# Mutations in an antibody Fv modelled against a DUF433 domain-containing protein

## The starting design

The starting design was an antibody Fv that sat with its heavy chain (HC) and light chain (LC) across several loops and helices of a DUF433 domain-containing protein from Alphaproteobacteria. All structures and binding outcomes described here were computed, and none was tested by experiment.

Target sequence: MLLLKRIVATPGVLGGKPRVDGTRVGVSHILAALAAGDTADEIVEALPWLSHDDIKAALLYGAYSAERPPVQAAE

Starting design: VH: QVQLVQSGAEVKKTGSSVKVSCKASGYRYTNYVMHWVRQAPGQALEWMGHFIYKDGSAKYNDKFKGRVTLTVDRSMSTAYMELSSLRSEDTAMYYCKTLDNDDDYWGQGTMVTVSS VL: DIVMTQSPDSLAVSLGERATINCKSSQSLEYRFLGLIFLTWYQQKPGQPPKLLIYWASNRESGVPDRFSGSGSGTDFTLTISSLQAEDVAVYYCQNERGGTVTFGQGTKVEIK

In silico complex, binder last:
């Protein structure tokens, strides 16, 4: 739960998408990199202001979001 | 909202050192990176280095390696850039800047003039 | 270090016309699978610190008018001002941040013709 506080969404920053607090790095960027085979160490090397807890927070956010039913377009 | 207030203008002789301070107010995260950027009169922006708050590490532009030292005093919410062995080419406006999740914040600049 | 080269060095454009600034990097600013492009655009007016316009090559900073847009990938990037306004007279810089080091282009001065 404390890790989730590392994730924020602000209108006008990354189009309001979830991101690591204090950065412009989106949860989706981190999750896509992990899915493509990047390690947490490689991500932190590329973005040295991130911590490993930020990577864990992005994963936890993804897990939390996956508990929700998909949003469908209404007509 | 973050506000970066830098120390006042400096006039220095060649061979001496200068230490510019950058005090943050409204600072709410220790995961920030503090960058230092300078601009000689009429010239392009030049990155000097950054300090990463999470681990206290610094990275420097190789052009300045050995002459620049970046430090932070967390108790005073103040970052410092020290440039040693000053040359006339170091005459420039020196800026601190940070990346914040809400805005891009720059100090007001510190003019450093180096003369023999 | 990644060298950033802007063109042109200066540009004169009539009010309401399109201004286009190019930025070329000596290496790709895309890094592995992150999907991020480590390219930032700044605007600087005389006597002021730079102001962030575009981050991650194409993301407009909050409060920046939508006439500003960034595009490009790899080593070739463009800042476009779709309809130049009087307040857009400034020097524009591209910036690389790949690998944690920062380099700036030499700047492009935009003036009203």
């Amino acid at each position: 739960m404390l890790l989730l506080k590392r994730i924020v969404a602000t209108p006008g920053v990354l189009g309001g998408k979830p991101r690591v607090d204090g950065t412009r790095v989106g949860v989706s960027h981190i999750l896509a990199a992990l899915a493509a085979g990047d390690t947490a160490d490689e991500i932190v090397e590329a973005l040295p202001w991130l911590s490993h807890d930020d990577i864990k927070a992005a994963l936890l956010y993804g897990a939390y979001s996956a508990e929700r039913p998909p949003v469908q377009a209404a007509e | 909202q973050v506000q970066l207030v830098q120390s006042g203008a400096e006039v220095k002789k060649t061979g001496s050192s200068v230490k510019v301070s950058c005090k943050a107010s409204g600072y709410r995260y220790t995961n920030y990176v503090m960058h230092w950027v300078r601009q000689a009169p009429g010239q392009a922006l030049e990155w000097m280095g950054h300090f990463i708050y999470k681990d206290g590490s610094a990275k420097y532009n190789d052009k300045f390696k050995g002459r620049v030292t970046l430090t932070v005093d967390r108790s005073m919410s103040t970052a410092y850039m020290e440039l040693s062995s000053l040359r006339s080419e170091d005459t420039a406006m020196y800026y601190c800047k940070t990346l914040d999740n809400d805005d891009d914040y720059w100090g007001q600049g510190t003019m450093v003039t180096v003369s023999s | 270090d990644i060298v950033m080269t802007q063109s042109p060095d200066s540009l004169a454009v009539s009010l309401g016309e399109r201004a286009t600034i190019n930025c070329k990097s000596s290496q790709s600013l895309e890094y592995r699978f992150l999907g991020l492009i480590f390219l930032t655009w700044y605007q600087q007016k005389p006597g002021q610190p730079p102001k962030l316009l575009i981050y991650w090559a194409s993301n407009r900073e909050s409060g920046v008018p939508d006439r500003f847009s960034g595009s490009g990938s790899g080593t070739d990037f463009t800042l476009t001002i779709s309809s130049l306004q009087a307040e857009d007279v400034a020097v524009y810089y591209c910036q690389n941040e790949r690998g944690g080091t920062v380099t700036f282009g030499q700047g492009t001065k935009v003036e009203i013709k």

Residues are numbered sequentially along each chain, not by an antibody scheme. Binder residues are marked HC or LC, and unmarked residues belong to the target.

Target Arg24 formed a salt bridge with LC Glu61, lay against LC Tyr55, and hydrogen-bonded through its backbone to HC Asp100 and LC Trp56. Nearby, HC Asn101 rested on Arg19 and HC Arg28 paired with Asp21. The target's Leu47–Trp49 loop met HC Val33, HC Ile52, LC Leu36, LC Phe38 and LC Glu97. CDR-L1 also reached the helical residues His29, Ala33 and Ala46, and LC Arg32 formed a salt bridge with Asp38.

## Step 1: HC Asp103Gln

HC Asp103Gln left the design about as likely to bind, by the model. This CDR-H3 residue only grazed target Arg24 in either form, suggesting that its charge contributed little. The starting design remained the running best.

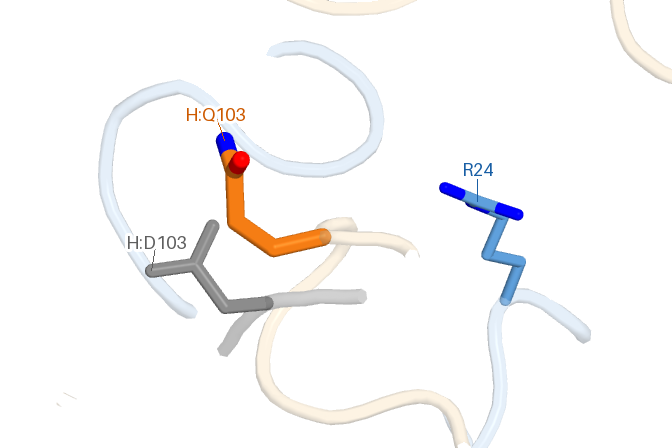
HC Asp103Gln beside target Arg24, with the old side chain in gray, the new one in orange and the target in blue. Each close-up shows one of several predicted models, with close polar atoms joined by dashes; a bond that most other predictions lack is treated as absent in the text.

## Step 2: HC Asn101Asp and LC Tyr55Ser

With HC Asn101Asp and LC Tyr55Ser, the model rated binding less likely. The CDR-H3 asparagine had packed against Arg19 and the framework tyrosine against Arg24, but the variant could not be placed reliably. Serine may have left Arg24 without the support of a broad ring, although neither mutation was isolated. Both were dropped.

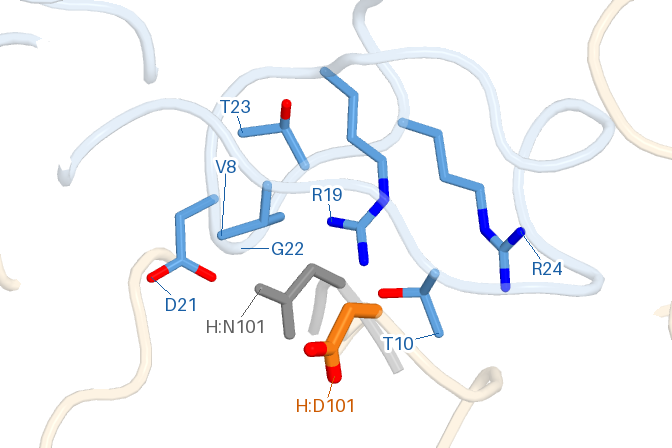
HC Asn101Asp with target residues including Arg19, Asp21, Gly22 and Arg24.

## Step 3: LC Leu36Arg

LC Leu36Arg made the design far less likely to bind, by the model, and was discarded. The CDR-L1 leucine had nestled against His29 and Leu47, whereas arginine gave no dependable binding mode. A long, charged side chain probably fitted poorly in this largely nonpolar spot.

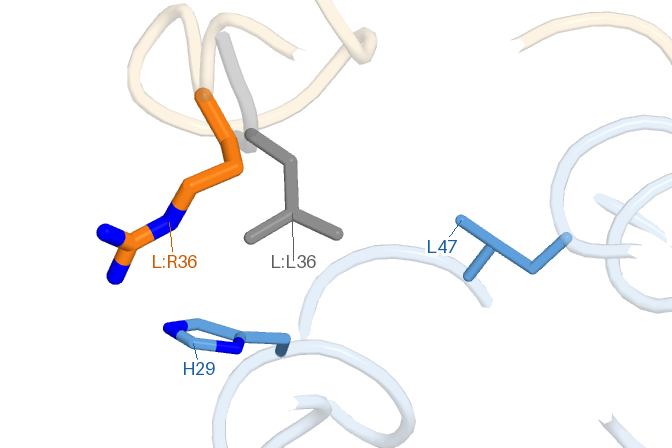
LC Leu36Arg with target His29 and Leu47.

## Step 4: HC Tyr32Trp

After HC Tyr32Trp, the modelled likelihood of binding was essentially unchanged. The CDR-H1 tyrosine had only brushed Gly22, and the larger ring found no consistent partner. LC Arg32 gained a hydrogen bond to the Ala36 backbone without evident benefit, and tyrosine was retained.

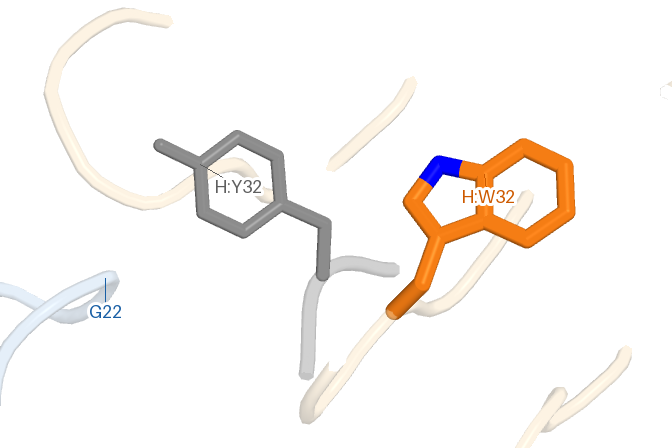
HC Tyr32Trp near target Gly22.

## Step 5: HC Ile52Trp

The HC Ile52Trp variant was less likely to bind, by the model. Isoleucine in CDR-H2 had rested on Pro48, but with tryptophan the arrangement of the complex became uncertain. The indole may have been too bulky beside this target loop. The starting design was still the running best.

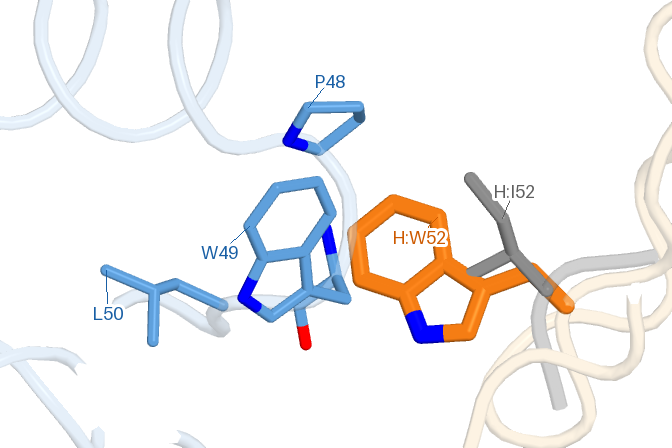
HC Ile52Trp, laid onto the earlier design's pose, with target Pro48, Trp49 and Leu50.

## Step 6: LC Phe33Asn and LC Glu97Asp

Together, LC Phe33Asn and LC Glu97Asp made the design far more likely to bind, by the model. In CDR-L1, phenylalanine had merely skimmed Ala32 and Ala33. Asparagine settled against Ala33, Ala36 and Asp38, made a backbone-to-backbone hydrogen bond with Ala33, and hydrogen-bonded to Asp38. In CDR-L3, shortening glutamate to aspartate reduced the packing on Trp49 to a light touch. HC Asn101 also gained a hydrogen bond to the Gly22 backbone, while LC Arg32 lost its salt bridge with Asp38.

A small amide may have suited the end of the target helix better than an aromatic ring, and drawing a carboxylate back from Trp49 may also have helped. The two contributions could not be separated. This variant became the running best.

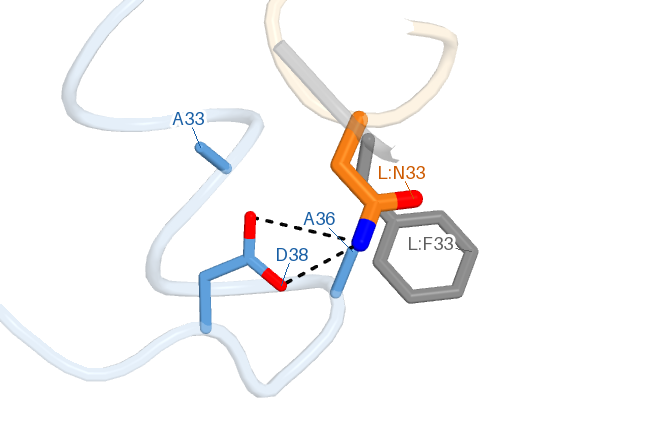
LC Phe33Asn with target Ala33, Ala36 and Asp38.

## Step 7: LC Gly35Arg

Adding LC Gly35Arg gave a design that was more likely to bind, by the model. The CDR-L1 glycine had made only glancing contact with His29, whereas arginine packed against Ala32. No salt bridge appeared, so the gain plausibly came from covering more of the helix surface. The running best now carried LC Asn33, LC Arg35 and LC Asp97.

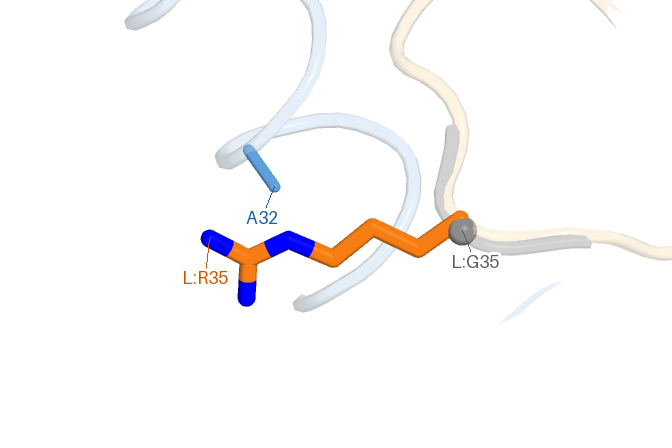
LC Gly35Arg with target Ala32.

## Step 8: HC Leu99Glu and HC Asn101Asp

The model judged the combination of HC Leu99Glu and HC Asn101Asp less likely to bind than the running best. Leucine had packed on Trp49, but glutamate only brushed Gly22. Asparagine had hydrogen-bonded to Asp21 and, through the backbone, to Arg19. Aspartate exchanged these bonds for a salt bridge with Arg19 and brought its negative charge close to Asp21. HC Tyr32 also lost its packing on Thr23 and its hydrogen bond to the Asp21 backbone. Lost nonpolar contact and charge repulsion were both plausible costs, and neither CDR-H3 mutation was kept.

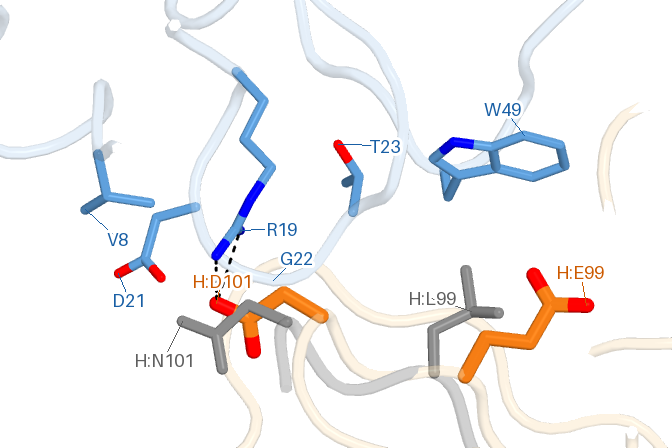
HC Leu99Glu and HC Asn101Asp with target residues including Arg19, Asp21, Gly22 and Trp49.

## Step 9: HC Asn101Asp and LC Arg98Tyr

Binding was also less likely, by the model, when HC Asn101Asp was paired with LC Arg98Tyr. The aspartate bridged to Arg19 and hydrogen-bonded to the Gly22 backbone, but again sat near the like charge of Asp21. In CDR-L3, the arginine had lacked a consistent partner; tyrosine grazed Ala46, and LC Gly99 gained a backbone hydrogen bond to that residue. These gains may have been outweighed by lost packing of LC Tyr55 on Leu14 and LC Trp56 on Arg24. The pair was set aside.

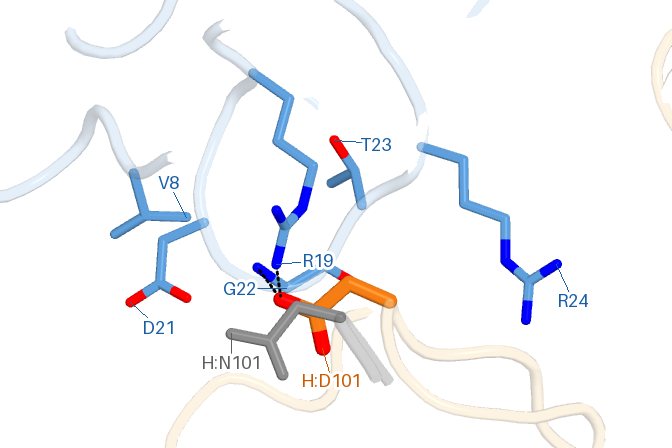
HC Asn101Asp with target residues including Arg19, Asp21, Gly22 and Thr23.

## Step 10: HC Asp100Lys and HC Asn101Asp

HC Asp100Lys with HC Asn101Asp yielded a variant that was less likely to bind, by the model. The backbone hydrogen bond from HC Asp100 to Arg24 disappeared, and lysine made only marginal contact with Gly22 and Arg24, perhaps because it brought a positive charge toward the arginine. HC Asp101 again met both Arg19 and Asp21, while HC Tyr32 and LC Tyr55 lost contacts. Neither mutation could be blamed individually, and the running best stood.

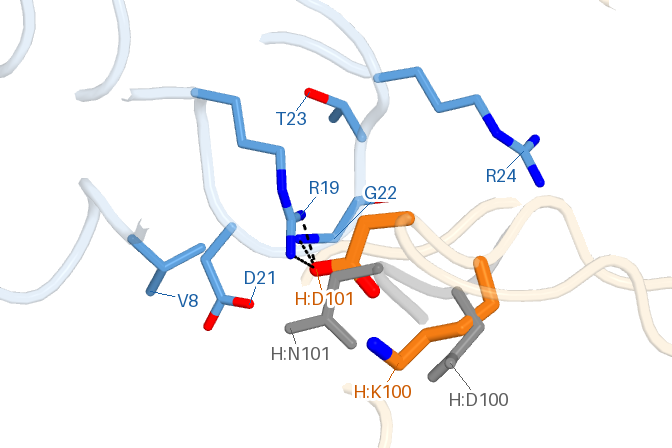
HC Asp100Lys and HC Asn101Asp with target residues including Arg19, Asp21, Gly22 and Arg24.

## Step 11: HC Leu99Glu

On its own, HC Leu99Glu made binding less likely, by the model. Glutamate gave up the leucine's packing on Trp49 for faint contacts with Gly22 and Arg24. HC Ile52 also lost its contact with Trp49, and HC Tyr32 with Thr23. The target indole apparently needed a nonpolar neighbor, so leucine stayed. This mutation alone could have explained the decline in step 8.

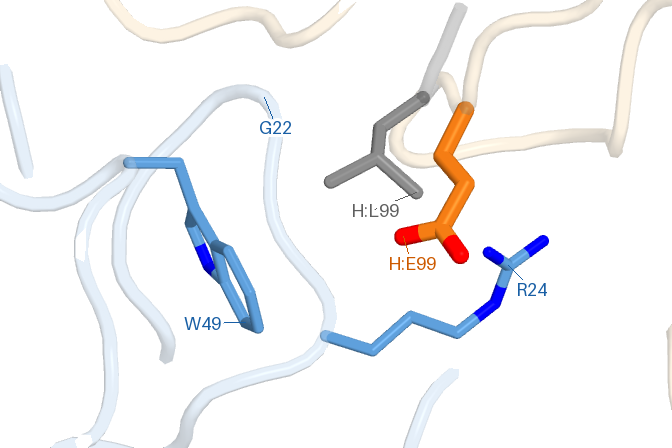
HC Leu99Glu with target Gly22, Arg24 and Trp49.

## Step 12: LC Arg98Tyr

By the model, LC Arg98Tyr alone left the design less likely to bind. Unlike the arginine, tyrosine packed on Ala46, and LC Gly99 again formed a backbone hydrogen bond there. These added contacts did not explain the decline. The mutation was dropped, and its effect left the role of HC Asn101Asp in step 9 unresolved.

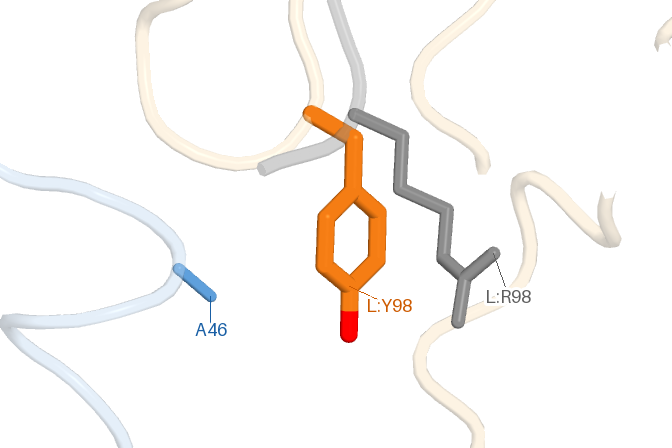
LC Arg98Tyr with target Ala46.

## Step 13: HC Thr30Glu

With HC Thr30Glu, the design was neither more nor less likely to bind to any clear degree, by the model. The CDR-H1 threonine had lain at the fringe of Asp21, and glutamate made no lasting contact. HC Asn31 gained a hydrogen bond to Asp21, possibly offsetting the loss of HC Tyr32's contacts with Asp21 and Thr23. Threonine was retained.

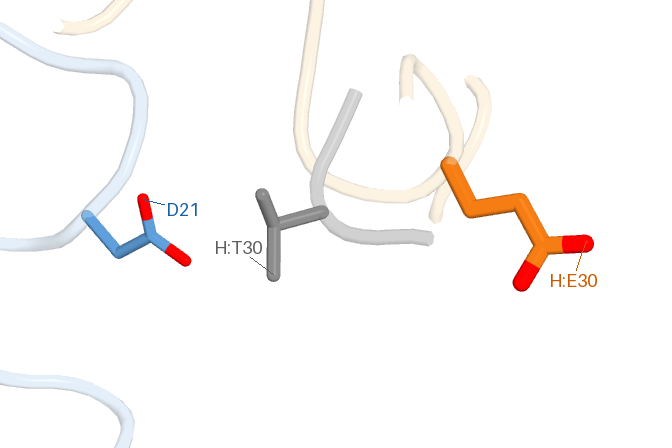
HC Thr30Glu near target Asp21.

## Step 14: LC Leu36Tyr

LC Leu36Tyr lowered the modelled likelihood of binding. Leucine had packed on His29, whereas tyrosine lay against Val25, Leu47 and Trp49. LC Tyr31 gained packing on Ile43 and Leu47, and HC Asp102 a backbone hydrogen bond to Arg24. However, HC Ile52 lost Trp49, and HC Tyr32 lost its contacts with Thr23 and the Asp21 backbone. Together with step 3, this suggested that the site accommodated larger side chains poorly. Leucine was kept.

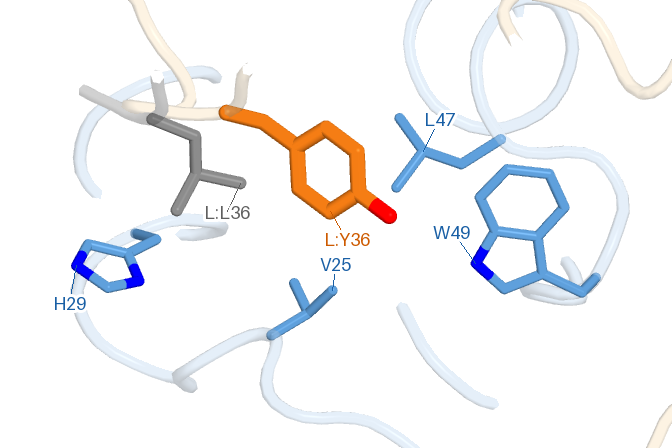
LC Leu36Tyr with target Val25, His29, Leu47 and Trp49.

## Step 15: LC Glu61Gln

The design carrying LC Glu61Gln was less likely to bind, by the model, and was not adopted. In CDR-L2, the salt bridge with Arg24 became a hydrogen bond from a neutral amide. HC Asn101 lost its backbone bond to Arg19, and HC Tyr32 again lost contacts with Asp21 and Thr23. Because glutamate and glutamine are similar in size, the negative charge was probably what mattered.

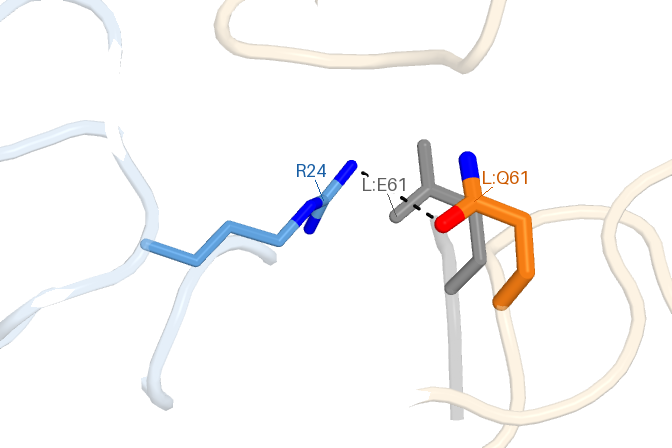
LC Glu61Gln with target Arg24.

## The final design

The best design overall came from step 7 and carried LC Phe33Asn, LC Gly35Arg and LC Glu97Asp. By the model, it was far more likely to bind than the starting design, although its interface was predicted with only moderate confidence.

Final design: VH: QVQLVQSGAEVKKTGSSVKVSCKASGYRYTNYVMHWVRQAPGQALEWMGHFIYKDGSAKYNDKFKGRVTLTVDRSMSTAYMELSSLRSEDTAMYYCKTLDNDDDYWGQGTMVTVSS VL: DIVMTQSPDSLAVSLGERATINCKSSQSLEYRNLRLIFLTWYQQKPGQPPKLLIYWASNRESGVPDRFSGSGSGTDFTLTISSLQAEDVAVYYCQNDRGGTVTFGQGTKVEIK

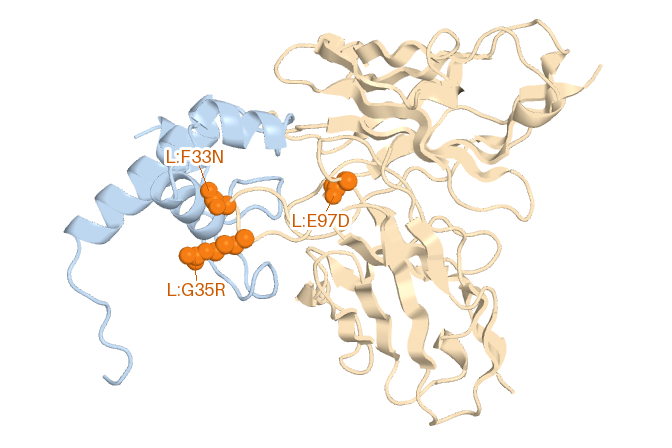
The whole final complex, with the target in pale blue, the binder in pale orange and the side chains that differ from the start as orange spheres.

## What the predictions favored against this target

At target Arg24, the predictions favored a negative charge at LC position 61, within a setting of aromatic packing from LC Tyr55 and LC Trp56 and a backbone hydrogen bond from HC Asp100. Between Arg19 and Asp21, neutral HC Asn101 could bond to both. Aspartate there accompanied a decline each time, but was never tried alone. In the final model, HC Asp102 and HC Arg28 supplied the opposite charges for Arg19 and Asp21, respectively.

Around His29 and the Leu47–Trp49 loop, medium-sized aliphatic side chains were preferred at HC Ile52, HC Leu99 and LC Leu36. Along the surface from Ala32 to Asp38, the predictions favored the long side chain of LC Arg35 and the small amide of LC Asn33, the latter assessed only together with LC Asp97.

The changes to avoid were added bulk at HC position 52 or LC position 36, an acid at HC position 99, and loss of the charge at LC position 61. Tyrosine at LC position 98 was also disfavored and, like tyrosine at LC position 36, showed that new contacts did not necessarily make predicted binding more likely.